A serine set between an aspartate and an isoleucine marks one edge of the binding site on this phosphopantetheine-binding protein from Bacillales. Beside it lies a hydrophobic patch bordered by mostly acidic side chains. The binder is a 64-residue minibinder with two helices. All structures and outcomes here come from prediction, and real binding may differ.

Target: MNINVMDVLLEIIKKYYKQSSDIEINKNTKIKTLKFDSISFIRIIVEIEERLNIQFDDDFLLIEKYEILGDLEKYVLQKLNDSRT

Starting binder: DVDIDRIIDDLKRPLDFLRDMKRRNPHRRDRRGDAIGRALERQLDFIARQLRELIKEERKAARA

The two are predicted to dock like this:
Amino acid sequence: MNINVMDVLLEIIKKYYKQSSDIEINKNTKIKTLKFDSISFIRIIVEIEERLNIQFDDDFLLIEKYEILGDLEKYVLQKLNDSRT
Amino acid sequence: DVDIDRIIDDLKRPLDFLRDMKRRNPHRRDRRGDAIGRALERQLDFIARQLRELIKEERKAARA
């Protein structure tokens, strides 16, 4: 079974997304439109780290480092590739 | 009593001001502004790192 990183990200993000709108959340979604505060975003990061057994760099913990969800996916894919050894 | 998100926002505001100044005058060298900006960035990164550790401790305690 292949791990789909975007599917994992979407599952975790939807746990913290509290708006009543049923907008489509995909790789092109601008992360700021999801309106996470800093604590919620770091909770999301910790869940990603635990689910995928990776560690984010200390300077990539704030939402401003990412423009779209695809940027977060790319970063996570890079960290996964780094951890395969 | 401590509102950590407000503290983070209060640090981001002066950083945004400095970034806007640089954007308006990109050819001007401003060593003081650069130093303040780096200090603000370091403080924000430090706070985010501490929050990650507190959240990890919270999750570990919840399993006990």

Every mutation is in the binder, and each round is compared with the working design, the best so far. At the start, the binder's second helix lays Ala48, Leu51 and Ile55 on the patch, while its Arg49, Arg52 and Arg59 pair with target carboxylates.

Round 1, p.Arg19Glu/p.Leu44Met/p.Ile55Tyr/p.Lys56Arg, scores above the starting design. Met44 settles against target Leu62, which the leucine only grazed. Tyr55 keeps the contacts with target Arg43 and Val46 but gives up Ile42, and Arg56 trades a contact with Val46 for a salt bridge to target Glu49. Position 19 has no steady partner either way. On the first helix, Asp5 leaves the like-charged target Asp37, and Lys22 reaches target Glu64. Better packing and charge pairing may both contribute, and all four mutations enter the working design.

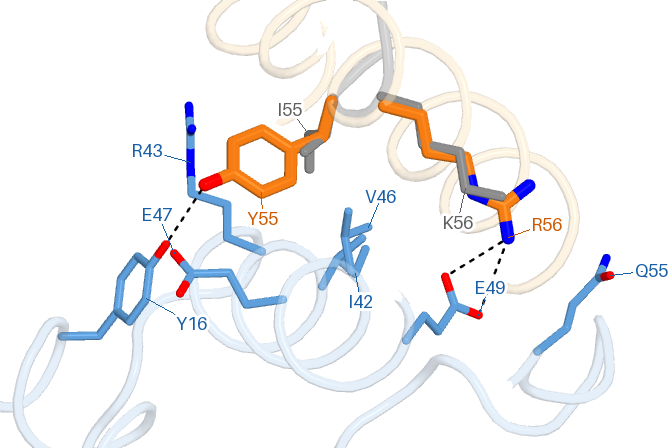
The p.Ile55Tyr/p.Lys56Arg sites near target Arg43, Val46 and Glu49, with old side chains gray, new ones orange and target residues blue. These views use one predicted model apiece and draw its polar contacts as dashes; the text counts only contacts that most of the models share.

Round 2, p.Ala48Leu, underperforms in silico. The leucine adds target Ile42 to the alanine's contacts with Leu61 and Leu62. However, binder Leu51 loses Ile42, Asp45 loses target Asp59, and Glu41 loses its salt bridge to target Lys65. In this setting the extra bulk may displace its neighbors.

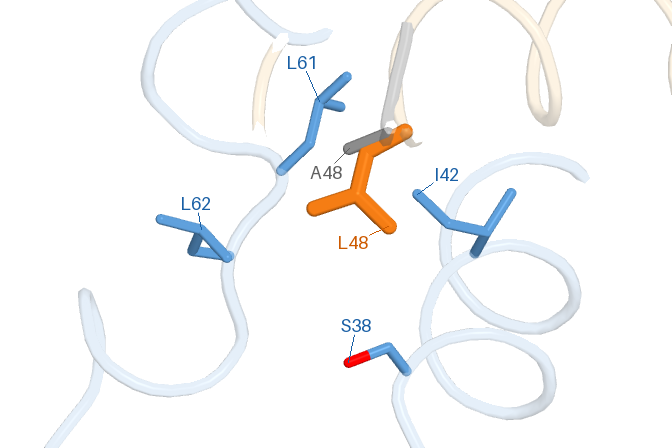
The p.Ala48Leu site beside target Ile42, Leu61 and Leu62.

In round 3, p.Asp9Gly/p.Leu15Ile/p.Arg52Ile, predicted affinity falls sharply. No reliable complex is modelled. Asp9 had no steady partner and Leu15 rested on target Ser38, whereas Arg52 bridged target Glu49 and Asp58, hydrogen-bonded to the Phe56 backbone and touched Val46 and Leu61. Isoleucine cannot supply those polar bonds, a likely cost, though glycine may also weaken the first helix.

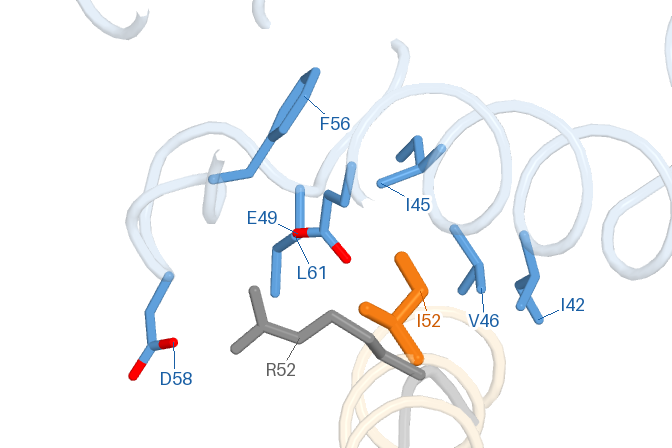
The p.Arg52Ile site among target Val46, Glu49, Phe56, Asp58 and Leu61.

Round 4, p.Lys22Arg/p.Arg49Val/p.Glu58Arg, scores about level with the working design. Arg22 preserves the salt bridge to target Glu64. Val49 still touches target Asp58 and Leu61 but forms no ion pair, and binder position 58 goes from attracting target Arg43 to sharing its charge. The contacts do not explain why these losses cost so little. The set is not kept.

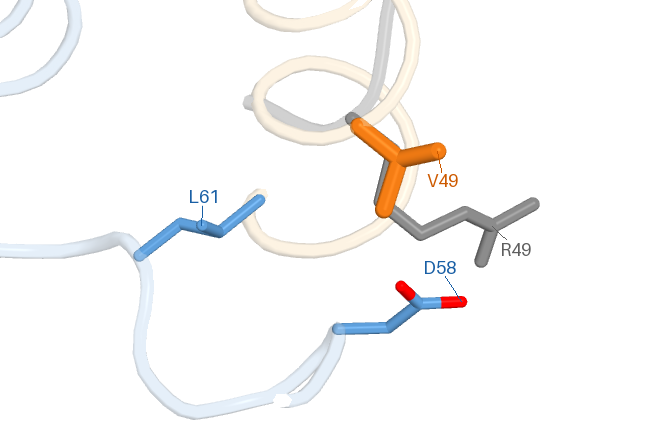
The p.Arg49Val site next to target Asp58 and Leu61.

The calculation favors round 5, p.Asp45Ile/p.Ala48Leu/p.Glu58Arg. Asp45 lay against target Asp59, acid beside acid, while Ile45 is neutral and extends the contact to target Asp58 and Leu62. Leu48 again reaches target Ile42, and Arg58 again sits near the like-charged Arg43. Since the leucine was unhelpful alone, its companions evidently matter, most plausibly the isoleucine. All three are carried forward.

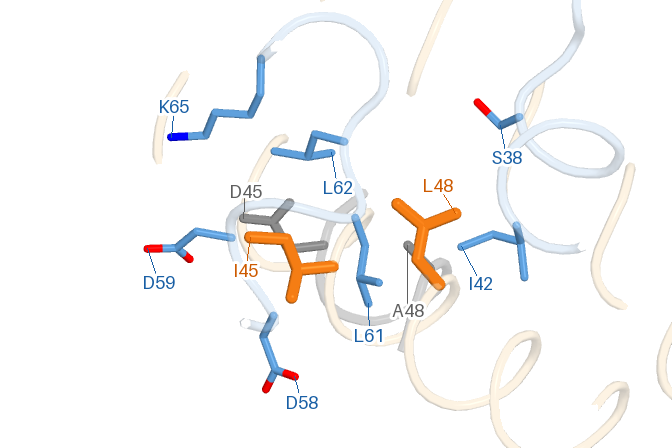
The p.Asp45Ile/p.Ala48Leu sites facing target Ile42, Asp58, Asp59, Leu61 and Leu62.

Round 6, p.Lys12Glu/p.Ile45Leu/p.Leu48Tyr, scores far below the working design. Glu12 gains a salt bridge to target Arg43, and Tyr48 a hydrogen bond to target Ser38. Yet Leu45 retains only target Leu62, losing both aspartates, and binder Met44 comes away from Leu62. The large ring may crowd the patch at a cost that the new polar bonds do not repay.

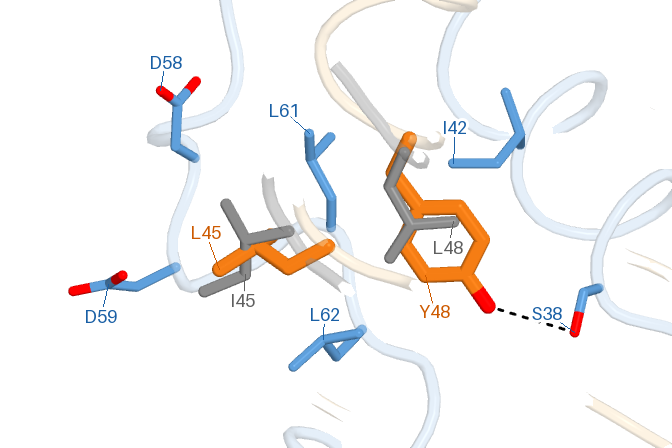
The p.Ile45Leu/p.Leu48Tyr sites near target Ser38, Ile42, Leu61 and Leu62.

Round 7, p.Leu15Asn, is strongly disfavored by the calculation. Leu15 lay against target Ser38, and with asparagine the binder has no dependable placement. This single mutation shows that a modest-looking contact can mark a sensitive position. Asparagine offers less nonpolar surface and is a poorer helix former, and either could matter.

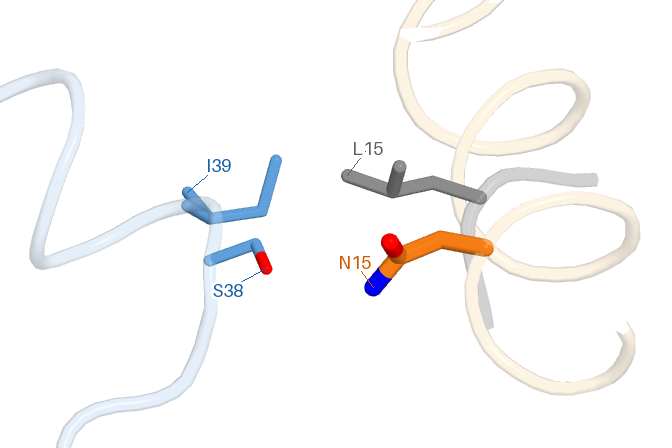
The p.Leu15Asn variant laid onto the earlier pose, beside target Ser38 and Ile39.

With round 8, p.Asp16Arg, predicted affinity rises. The aspartate had no steady contact, but the longer arginine lies against target Ile39. Binder Glu19 gains a hydrogen bond to the target Ser38 backbone, and Leu51 and Arg52 reach target Ile42, although Ile45 loses target Asp59 and Leu48 loses Leu62. Reversing the charge near target Asp37 may also help, though no salt bridge appears. Arg16 joins the working design.

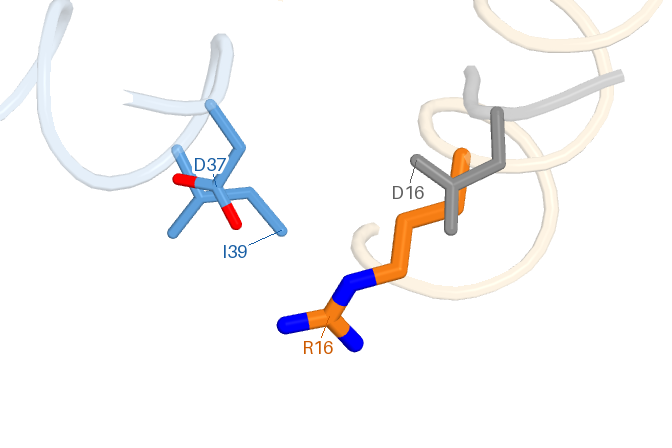
The p.Asp16Arg site near target Asp37 and Ile39.

Round 9, p.Arg52Lys/p.Tyr55Arg/p.Arg59Lys/p.Arg63Gln, underperforms badly in silico. The prediction settles on no convincing complex. Lysine keeps the charge at 52 and 59 but lacks arginine's broad hydrogen-bonding group, and Gln63 cannot replace a salt bridge to target Glu50. Arg55 would bring positive charge to where the tyrosine covered target Ile42, Arg43 and Val46. Any of these could contribute.

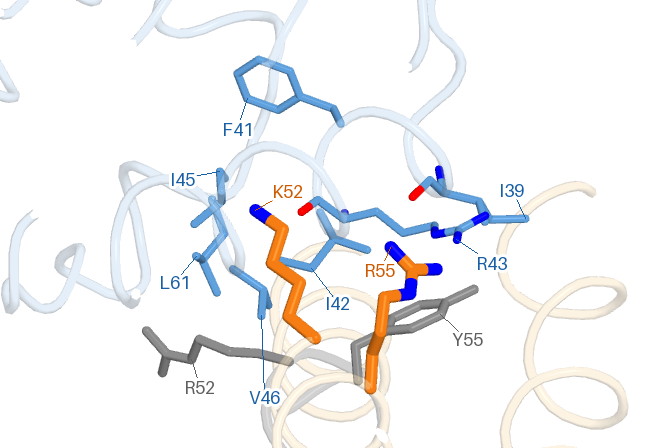
The p.Arg52Lys/p.Tyr55Arg sites laid onto the earlier pose, near target Ile42, Arg43, Val46 and Leu61.

For round 10, p.Leu48Asp/p.Tyr55Glu/p.Arg58Asp, predicted affinity falls steeply. The binder's position becomes uncertain. Leu48 covered target Ile42 and Leu61, and Tyr55 the adjoining surface, so carboxylates here would probably shed water with little in return. Removing the like-charge pairing of binder Arg58 with target Arg43 does not rescue the set.

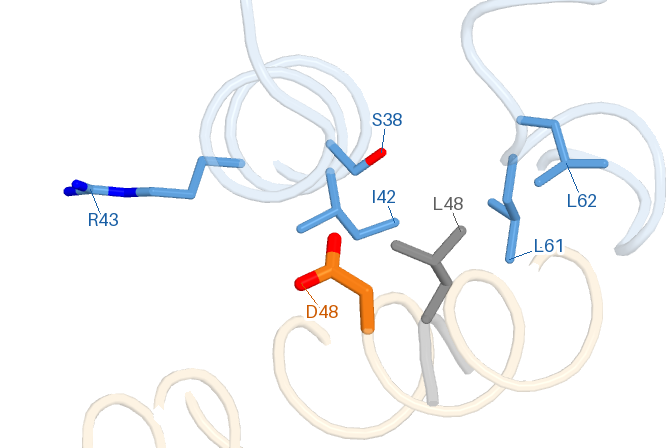
The p.Leu48Asp site laid onto the earlier pose, facing target Ile42, Leu61 and Leu62.

Round 11, p.Lys12Thr, leaves predicted affinity essentially unchanged. Threonine touches target Ile39 as lysine did, while binder Leu51 loses target Ile42. Position 12 appears not to need a positive charge, but the working design retains lysine.

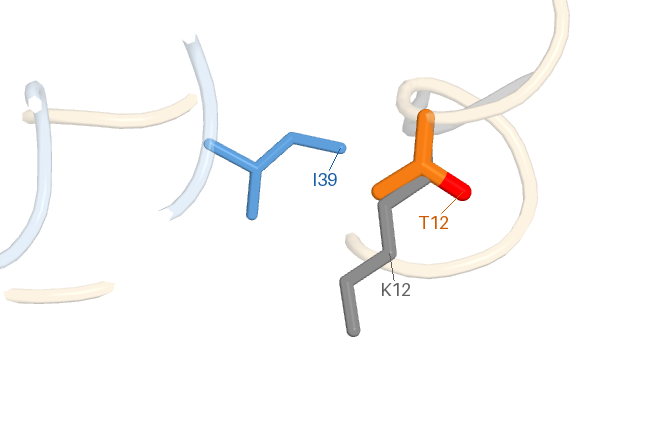
The p.Lys12Thr site beside target Ile39.

Round 12, p.Lys22Arg/p.Arg49Val/p.Tyr55Phe/p.Arg59Leu, is disfavored by the calculation. Arg22 holds the bridge to target Glu64, and Phe55 keeps the tyrosine's contacts while adding target Ile39. Val49, however, gives up the salt bridge to target Asp58, and Leu59 merely leans on target Glu50, where arginine paired with both Glu47 and Glu50. The lost ion pairs seem the likeliest cause.

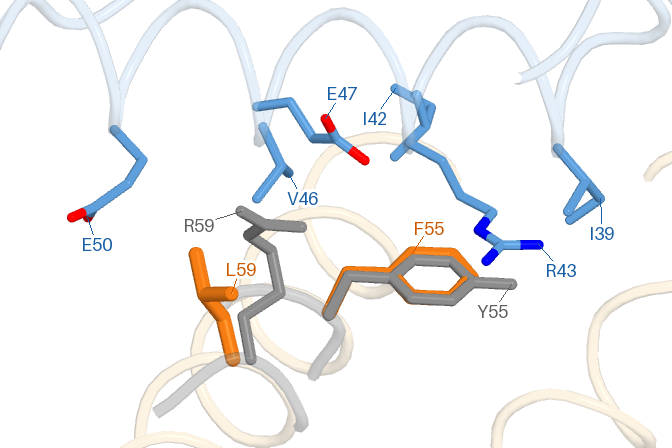
The p.Tyr55Phe/p.Arg59Leu sites along target Ile39, Ile42, Val46, Glu47 and Glu50.

Round 13, p.Lys22Arg/p.Leu48Ala/p.Arg49Asn/p.Arg58Asp, scores well below the working design, a large drop. Arg22 again pairs with target Glu64, and Ala48 still meets target Ile42 and Leu61, with less bulk. Asn49 only brushes target Asp58 and Leu61, and the aspartate at binder position 58 finds no steady partner. Thinner packing and a missing salt bridge may add up.

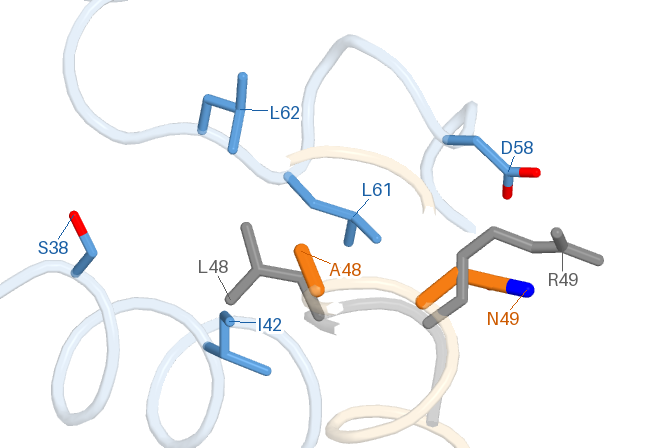
The p.Leu48Ala/p.Arg49Asn sites near target Ile42, Asp58 and Leu61.

The calculation strongly disfavors round 14, p.Lys12Arg/p.Arg16His/p.Arg52Met/p.Arg56Asn. Arg12 stays on target Ile39, but His16 lets go of it. Met52 keeps the arginine's nonpolar contacts with target Ile42, Val46 and Leu61 and none of its polar bonds, although binder Arg49 takes over the Phe56 backbone. Asn56 scarcely reaches target Val46 and loses Glu49, leaving that carboxylate without either arginine. Packing alone seems insufficient here.

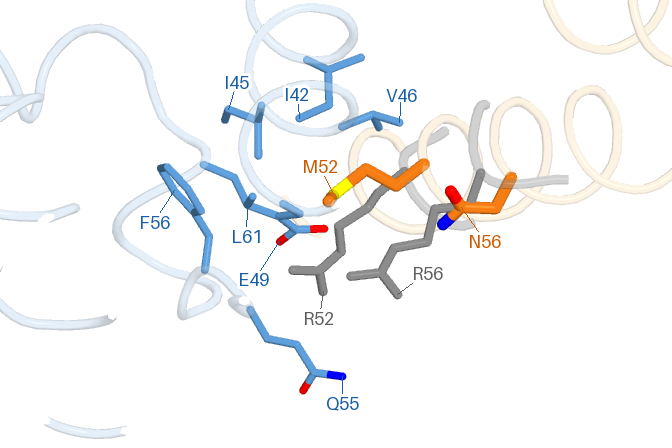
The p.Arg52Met/p.Arg56Asn sites among target Val46, Glu49, Phe56 and Leu61.

Round 15, p.Leu15Tyr/p.Ile45His/p.Tyr55His/p.Arg63Lys, underperforms by a wide margin in silico. His55 and Lys63 keep their predecessors' partners, while His45 holds target Leu62 but loses Asp58. Tyr15 touches target Ile39 and hydrogen-bonds to Ser38, as binder Glu19 loses its bonds to that serine and Lys22 parts from target Glu64. The bulky ring may shift the first helix, though its effect is not isolated.

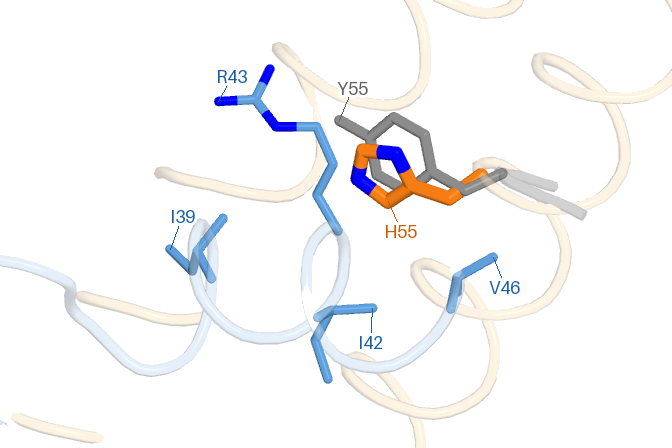
The p.Tyr55His site over target Ile42, Arg43 and Val46.

Round 16, p.Lys60Arg, performs about the same in silico. Neither side chain makes steady contact with the target, so this conservative swap has little to act on. Lysine stays.

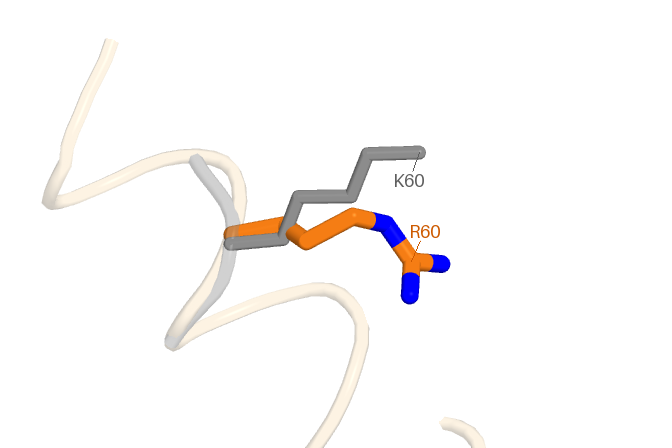
The p.Lys60Arg site, with no target residue close enough to be drawn.

Predicted affinity falls a long way in round 17, p.Leu15Ala/p.Arg56Leu/p.Arg59Thr. Ala15 touches target Ile39 instead of Ser38. Leu56 rests on target Val46 and Glu50 but cannot pair with Glu49, and Thr59 hardly reaches Glu50, forfeiting the arginine's bridges to it and Glu47. Both helices probably pay a price.

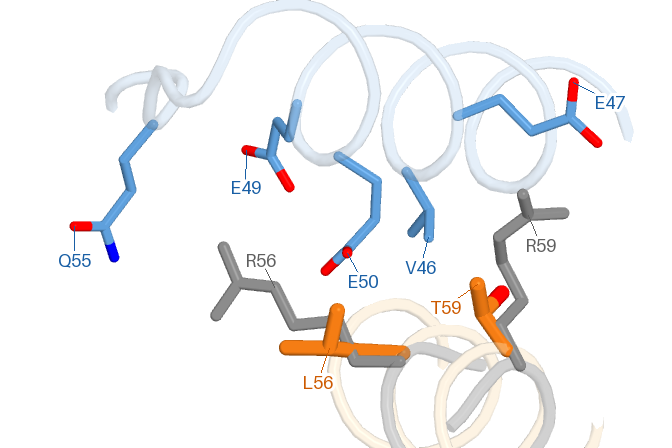
The p.Arg56Leu/p.Arg59Thr sites facing target Val46, Glu47, Glu49 and Glu50.

Round 18, p.Arg49Val, scores far below the working design. Without the arginine that lay along target Asp58 and paired with it, no trustworthy complex emerges. The same mutation was part of a neutral set in round 4 and a smaller loss in round 12, so the importance of this salt bridge apparently depends on the surrounding sequence.

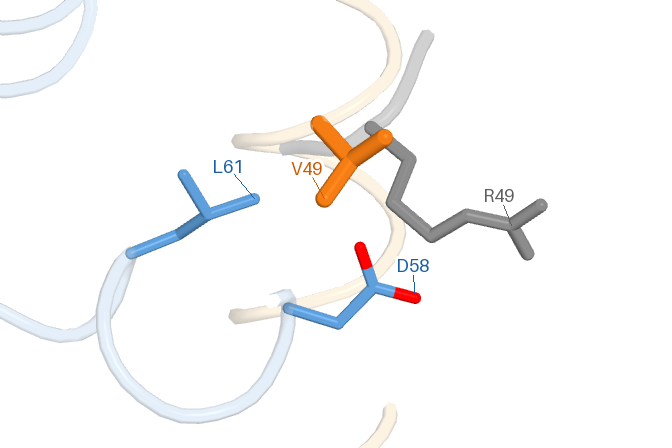
The p.Arg49Val variant laid onto the earlier pose, beside target Asp58 and Leu61.

The best design overall is the one from round 8, which includes the mutations of rounds 1 and 5. It scores far above the start, and its interface is predicted with confidence.

Final binder: DVDIDRIIDDLKRPLRFLEDMKRRNPHRRDRRGDAIGRALERQMIFILRQLRELYRERRKAARA

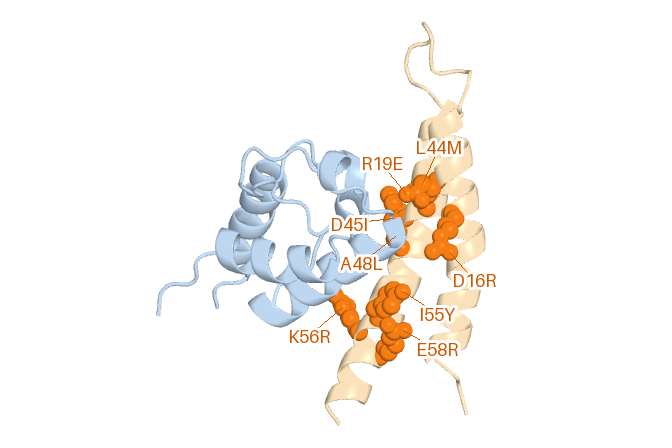
The whole final complex, with the target pale blue, the binder pale orange and side chains that differ from the start as orange spheres.

For this target, the predictions favor a nonpolar center flanked by arginines. Binder Met44, Ile45, Leu48, Leu51 and Tyr55 cover the patch formed by target Ile42, Val46, Leu61 and Leu62. These positions seem to need well-fitted hydrophobic side chains, with leucine at 48 favored only in combination with other mutations. Along the acidic border, Arg52 is the hub, joining target Glu49, Asp58 and the Phe56 backbone. Arg49 also pairs with target Asp58, Arg56 with Glu49, Arg59 with Glu47 and Glu50, and Arg63 with Glu50.

On the first helix, the predictions favor leucine at 15 against target Ser38 and arginine at 16 against Ile39, supported by Glu19 bonding to the serine and Lys22 pairing with target Glu64. Positions 12 and 60 tolerate the single swaps tried. The calculation argues against asparagine at 15 and valine at 49 in this design and, from combined mutations, against charges at 48 or 55, tyrosine at 48, and neutral replacements for the arginines that meet the target's carboxylates.